Side-chain changes in a minibinder against a Cysteiniphilum Maf family protein

Target, a Maf family protein from Cysteiniphilum: MTKAHTKDRAFSQLQSFSGQCVKFMTSLYLVDTESHHEFIDHAQFNVHFRDLSAQEILNYLAQEDVLNCAGSFKVEGLGISLFERLEGDDFNSLIGLPLIMLNNALINHFNINPLNSF

Starting minibinder, 73 residues: EIRPESLAFLVDQLRSLLQRTKLRDFRIRVQTIIFVYDDDDGELRQVGKQSADLRISTGDNRLVVTVTRVSAQ

Backbone model:
Amino acid sequence: MTKAHTKDRAFSQLQSFSGQCVKFMTSLYLVDTESHHEFIDHAQFNVHFRDLSAQEILNYLAQEDVLNCAGSFKVEGLGISLFERLEGDDFNSLIGLPLIMLNNALINHFNINPLNSF
Amino acid sequence: EIRPESLAFLVDQLRSLLQRTKLRDFRIRVQTIIFVYDDDDGELRQVGKQSADLRISTGDNRLVVTVTRVSAQ
Repeated sequence: MTKAHTKDRAFSQLQSFSGQCVKFMTSLYLVDTESHHEFIDHAQFNVHFRDLSAQEILNYLAQEDVLNCAGSFKVEGLGISLFERLEGDDFNSLIGLPLIMLNNALINHFNINPLNSF
Repeated sequence: EIRPESLAFLVDQLRSLLQRTKLRDFRIRVQTIIFVYDDDDGELRQVGKQSADLRISTGDNRLVVTVTRVSAQ
């Protein structure tokens, strides 16, 4: 879904998520630029939205500027109140960077362990 | 979902995580596709797409994490 350019579009999108499971499929591509060794992986993260009334959606949109956010919400603010539950390995994937997957790749694939790299 | 300020927080976490490593330079691409299940025909419907490109590099014995591109659809 693209950025909503008006509150009308954002309202319609959030209304369509009401009571639904919205699935985020995140892929990670990581390459060591000197050796050209690369790593690719993906993970699913599911957002289970509450049943939301029209008034609740309007109130949310009045409090947060989300017209530039894909999906018309942001999880790191008031948006957590839109969700009934989250399902996945890493909340950071939902924000935009799968830090656990990245760390696992560094440790297991590239032999770089931040806990041992003093 | 990917916002510059949210990504900046994650970049700071990544920098802190990696600041103690003997680092190699990396390029990172993250792409997220967002789906909703369509009850009418039993298929997942794509409702959004986001991507970010980052680079991890070392200069003057300092770790630098740079966001080089962000897009959302």

The binder's first strand pairs, backbone to backbone, with the target strand running from K23 to V31. Its helix lies against a mostly hydrophobic target surface that includes I95, L97, L99, L102 and L106. All structures and binding effects here are computed predictions, not laboratory measurements. Changes always refer to binder residues, and each mutant is built on the baseline, the best design so far.

The first mutant combines F26L and L54V. On the first strand, F26 rests against target L30, V31, D32, L106, F110 and I112, while L54, on the second, grazes target L97. Predicted affinity is lower. L26 retains only target V31, and V54 makes no lasting contact. Leucine probably cannot span the surface that the ring covers.

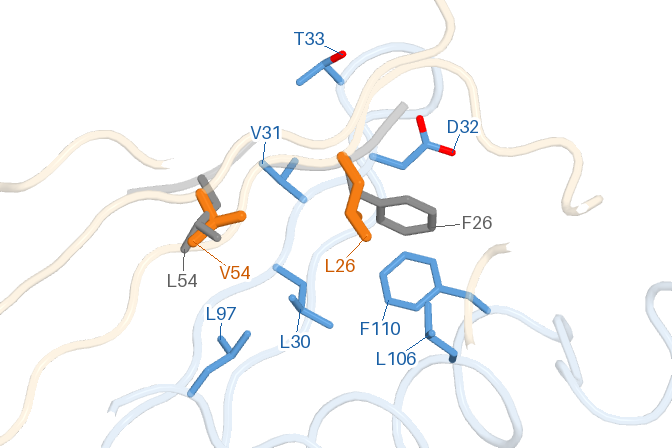
F26L and L54V near target L30, L97, L106 and F110, with old side chains gray, new ones orange and target residues blue. In every panel, a dashed line is a polar contact in that particular model; the text counts only contacts that most of the models share.

Next, E1F replaces the terminal glutamate, which lies against target A70 and F73, and F26Y adds a hydroxyl to the ring at 26. The pair is predicted to be deleterious. F1 trades target F73 for F24, and Y26 loses target V31, F110 and I112. The hydroxyl may suit this nonpolar patch poorly.

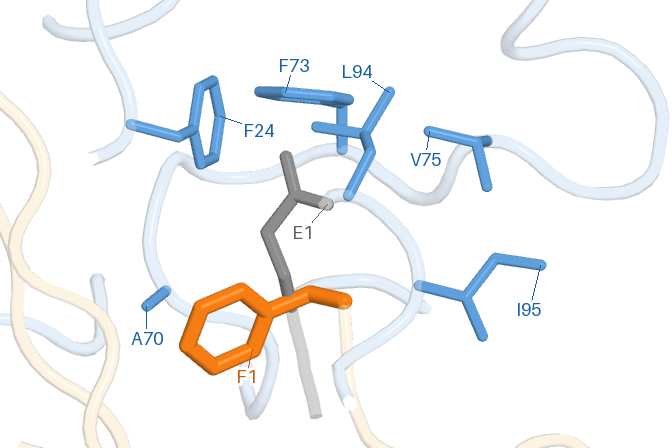
E1F beside target F24, A70 and F73.

S6N alters a helix residue that hydrogen-bonds to target E76, and I34Y a strand residue touching target F24. The mutant has lower predicted affinity. N6 keeps the bond and Y34 adds target A70, but binder L10 and L14 lose some packing. A small displacement of the helix might outweigh the gain.

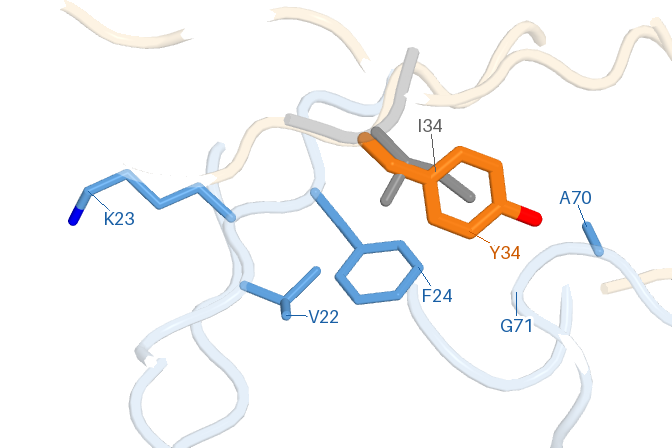
I34Y beside target F24 and A70.

V30P changes a residue in the middle of the paired strand, against target P98. It comes with K49L, at a lysine that hardly reaches target M1. Predicted affinity is far lower, and no reliable binding arrangement emerges. Proline lacks an amide hydrogen and restricts the backbone, so a disrupted strand is the likely cause.

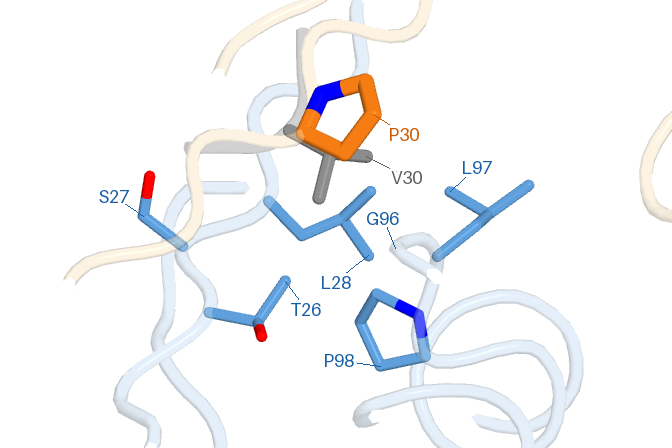
V30P near target L28 and P98.

In the helix, L10F enlarges a side chain touching target N92, I95, G96 and L97. Its partner, Q73N, shortens the terminal residue, whose backbone bonds to target M1 and T2. These changes are predicted to be deleterious. F10 exchanges target N92 for L99, which binder L14 loses, and N73 bonds only to target T2. The ring may crowd its neighbor.

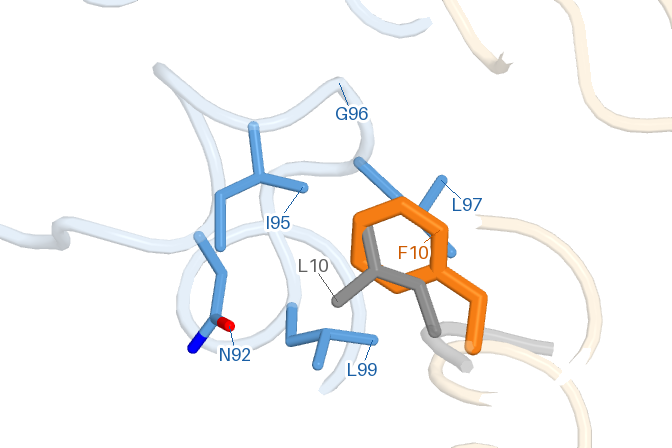
L10F among target N92, I95, G96, L97 and L99.

Another mutant pairs L14S, at a helix residue packed against target L99 and L102, with T21M, at a loop residue beside target P114 and S117. Predicted affinity is lower. S14 scarcely reaches target L99, and M21 shifts to target L106, which binder L18 loses. Serine is probably too small and polar to cover the target's leucines.

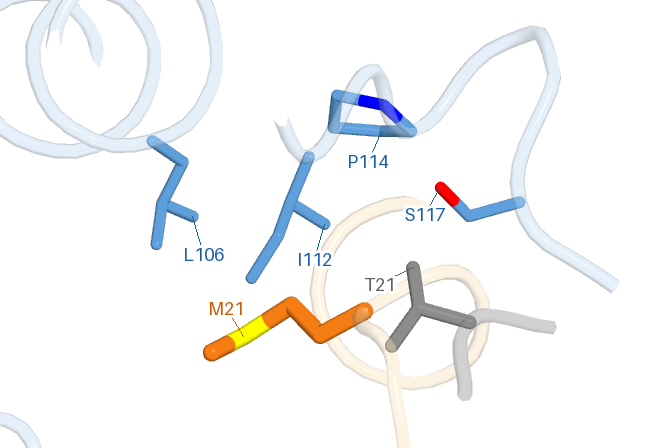
T21M near target L106, P114 and S117.

E1P replaces the glutamate against target A70 and F73, while F35E changes a strand residue whose backbone pairs with target K23. The combination is predicted to be beneficial and becomes the baseline. P1 keeps both contacts and adds target F24, and E35 preserves the pairing. Proline's compact ring plausibly suits the aromatic surroundings. Glutamate might complement the lysine's charge, although no salt bridge appears, and neither change can be credited alone.

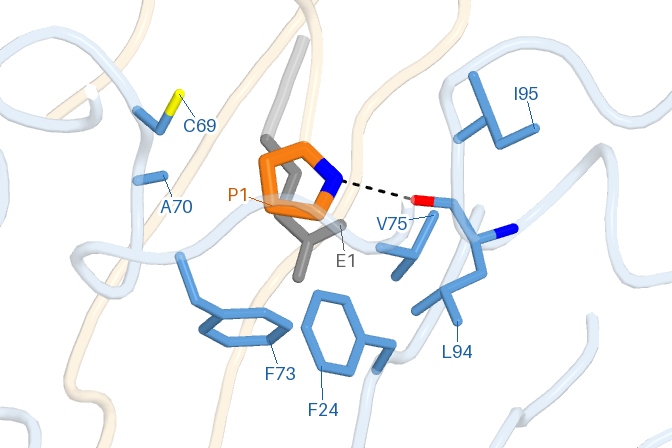
E1P beside target F24, A70 and F73.

L10N puts an amide in place of the leucine now touching target N92, I95, L97 and L99. With it comes A72I, on the third strand, where alanine skims target K3, N68 and A70. Predicted affinity is higher, and both changes are carried forward. N10 hydrogen-bonds to target N92 and to the backbone of target G96 and L97, while I72 packs against target A70. Binder R3 also gains a salt bridge to target E76. Even a hydrophobic loop exposes polar backbone groups, and asparagine appears able to satisfy them where leucine cannot.

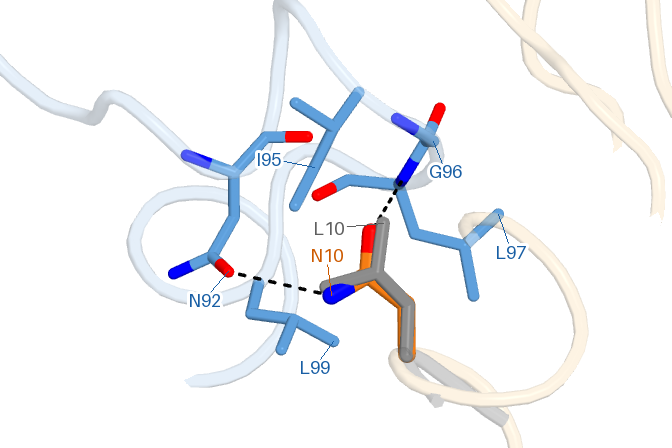
L10N beside target N92, G96 and L97.

The next mutant carries F26Q, replacing the ring against target L30, L106, F110 and I112, and E35M, at the residue paired with target K23. It is predicted to be strongly deleterious. The complex has no dependable pose, so its contacts cannot be read. Losing the aromatic packing is a plausible cause, though E35M may contribute.

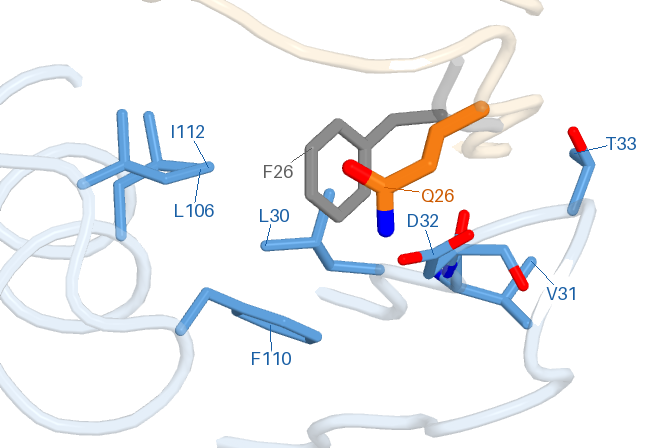
F26Q, laid onto the earlier pose, near target L30, L106, F110 and I112.

R24H changes a loop arginine that forms a salt bridge with target D32 and bonds to the backbone of target F110. Y37K replaces a strand tyrosine resting on target K23. Together they are predicted to be neutral, and the baseline stays. H24 only brushes target D32 and E34, and K37 target Q20 and C21. The lost interactions may be worth little, as exposed contacts often are in competition with water.

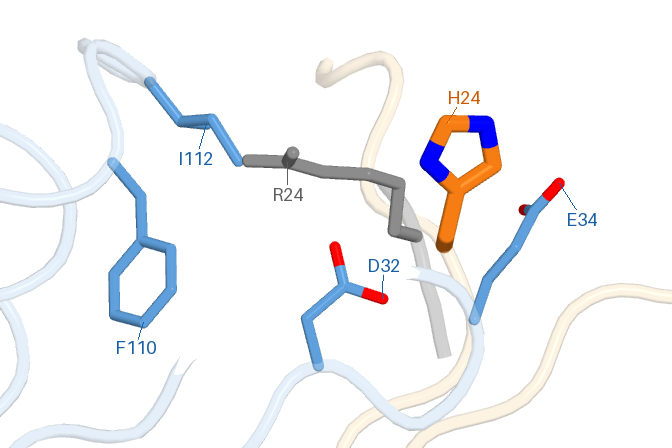
R24H near target D32, E34 and F110.

P1Q replaces the proline against target F24, A70 and F73. V47H alters a second-strand valine that touches target F17 and bonds through its backbone to target Q13. Predicted affinity is lower. H47 keeps both interactions, whereas Q1 leaves target F24 and A70 and bonds to the backbone of target F73 and L94. Those bonds may not repay the lost packing.

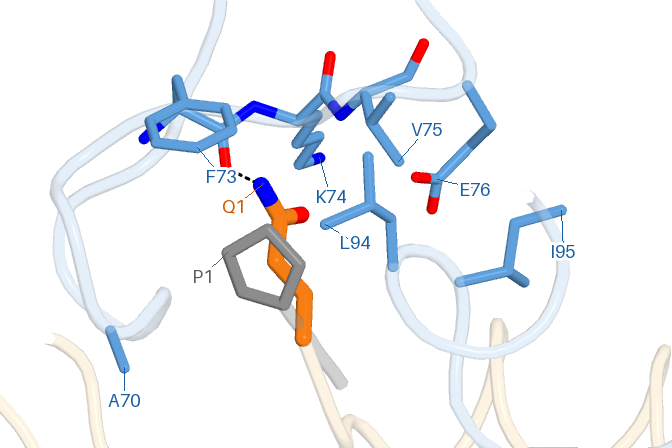
P1Q near target A70, F73 and L94.

S6V and N10I make the helix less polar. Here S6 touches target I95 and bonds to its backbone, and N10 bonds to target N92, G96 and L97. The result is predicted to be deleterious. Both new side chains pack against the target loop, but neither can hydrogen-bond to it. This supports the inference that the loop favors polar partners.

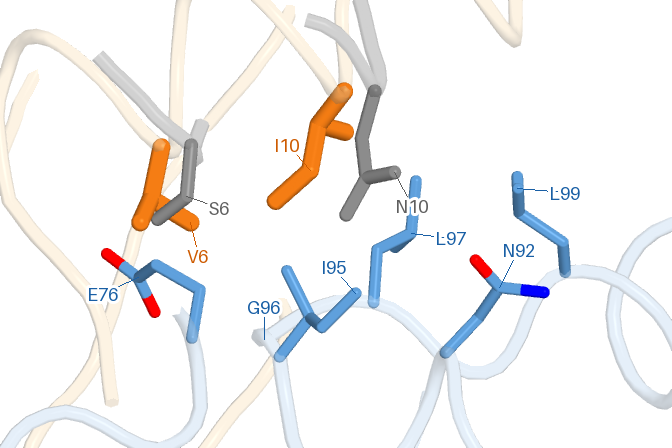
S6V and N10I beside target N92, I95, G96 and L97.

S6E places a charge at the serine bonded to target I95, and V47F enlarges the valine against target F17. Predicted affinity is much lower. E6 loses target I95 and sits near the negative target E76, while F47 abandons target F17 and merely grazes target M1. Charge repulsion and a poorly fitting ring could both contribute.

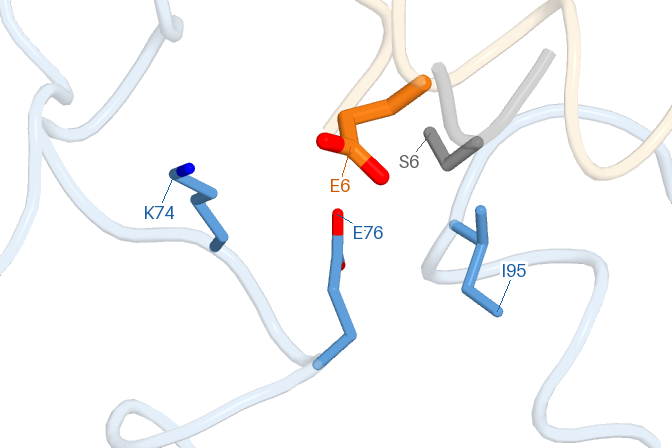
S6E near target K74, E76 and I95.

R20H changes a loop residue that just reaches target S117. R29Y changes a strand residue that both pairs with and packs against target Y29. The effect is predicted to be neutral, leaving the baseline in place. H20 touches target F118, and the new tyrosine keeps the arginine's interactions. Since strand pairing uses the backbone, either side chain can presumably serve.

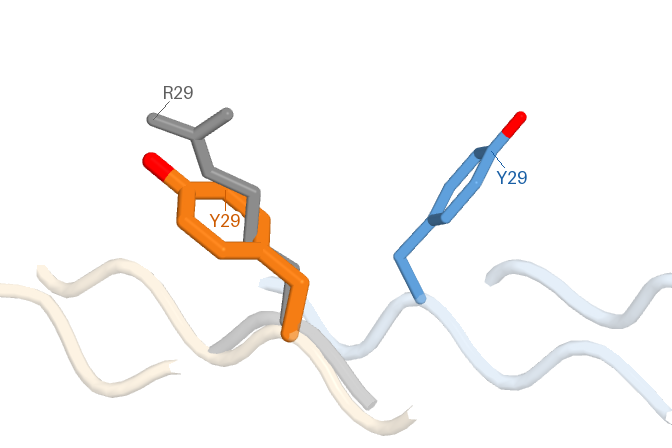
R29Y beside target Y29.

F26I substitutes a branched side chain for the ring reaching target L106, F110 and I112, and V36Q replaces a strand valine against target F17 and V22. Predicted affinity is lower. I26 touches only target L30 and D32, while Q36 trades target V22 for a bond to the backbone of target S16. Like leucine, isoleucine seems to lack the necessary reach.

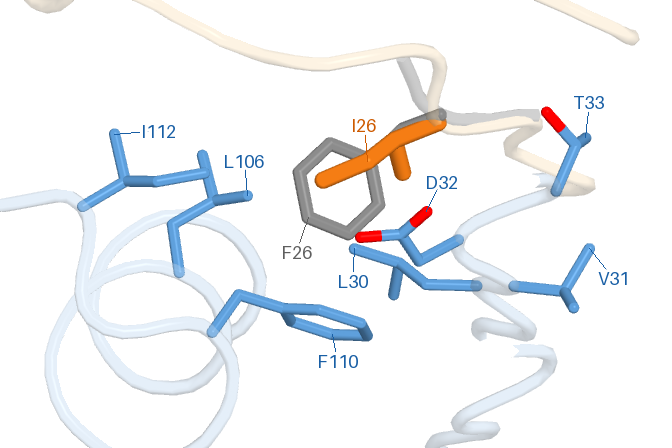
F26I near target L30, D32, L106, F110 and I112.

The same V36Q change, at the valine touching target F17 and V22, is now combined with F26R in the hydrophobic patch. This mutant is predicted to be severely deleterious. The binder shifts, with Q36 against target V22 and F24. R26 forms a salt bridge with target D32 and bonds to the backbone of target F110, but leaves target L30 and L106. Only position 26 differs from the preceding mutant, so arginine accounts for the further predicted loss, probably by placing a charge in a nonpolar site.

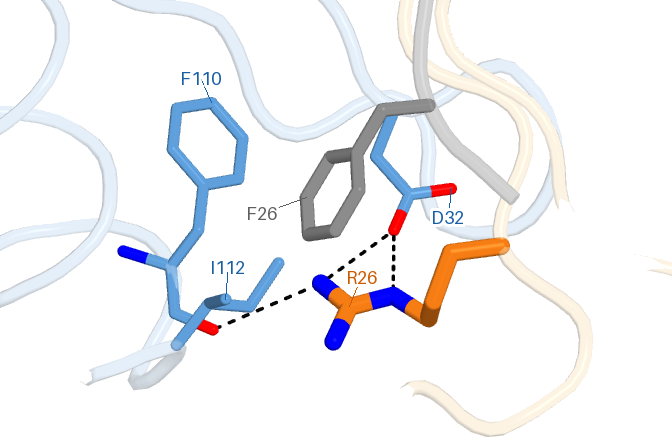
F26R near target D32, F110 and I112, with the old binder laid onto the new pose.

V11L lengthens a helix residue in slight contact with target L97, and I28Y enlarges a strand residue packed against target L30 and L102. Predicted affinity is far lower. L11 has no stable contact, and Y28 reaches target D32, L106, F110 and I112, the surface that binder F26 covers in the baseline. The binder moves, and its N-terminal region loses target A70, F73 and the salt bridge to target E76. Crowding is a likely explanation.

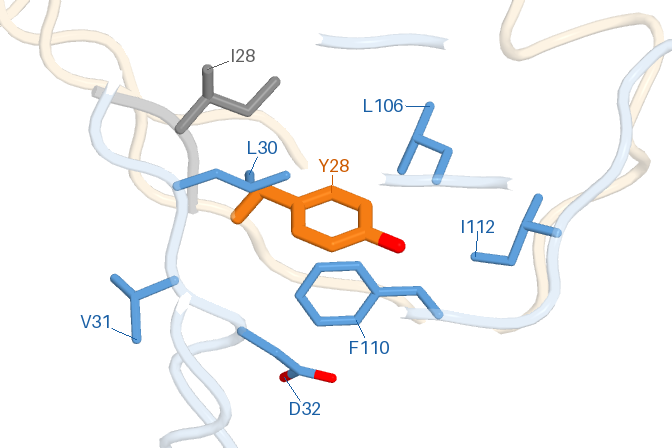
I28Y near target L30, L106, F110 and I112, with the old binder laid onto the new pose.

I2F and L23M change loop residues that touch target G96 and I112, respectively. The pair is predicted to be beneficial and is retained. F2 stays against target G96, while M23 keeps target I112 and adds target L106. Flexible methionine may fill out the patch beside binder F26. The contacts do not explain any contribution from F2.

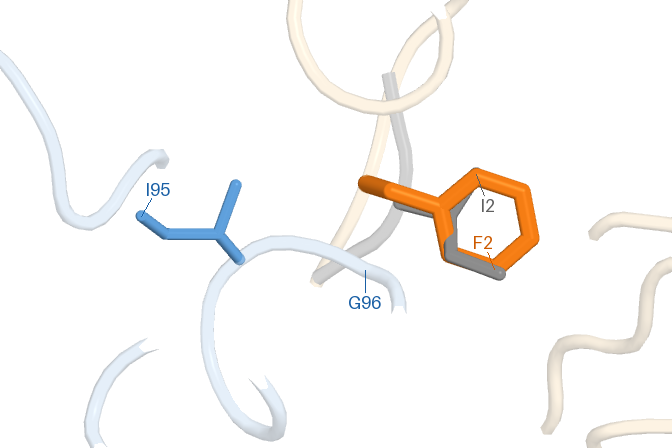
I2F beside target I95 and G96.

This last mutant is the best design overall. It carries E1P, I2F, L10N, L23M, F35E and A72I, and its predicted affinity is far higher than that of the starting design, with a confidently modelled interface.

Final sequence: PFRPESLAFNVDQLRSLLQRTKMRDFRIRVQTIIEVYDDDDGELRQVGKQSADLRISTGDNRLVVTVTRVSIQ

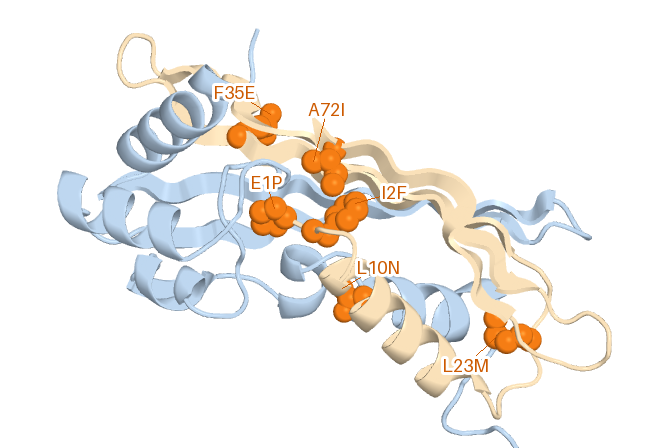
The final complex, with the target pale blue, the binder pale orange and side chains that differ from the start as orange spheres.

Because the changes come in pairs, most individual preferences remain inferences. The predictions favor an unbroken binder strand from about 25 to 35, paired with the target's strand. They favor phenylalanine at 26 against target L30, L106, F110 and I112, flanked by methionine at 23 and isoleucine at 28. On the helix, they favor leucine at 14 over target L99 and L102, but small polar side chains near target E76 and the N92 to L97 segment: serine at 6 and asparagine at 10. Compact nonpolar residues, proline at 1 and isoleucine at 72, suit the area around target A70. Binder positions 20, 24, 29 and 37 appear more tolerant. The predictions argue against proline within the paired strand, smaller or more polar residues at 26, a bulky ring at 28, and a negative charge facing target E76.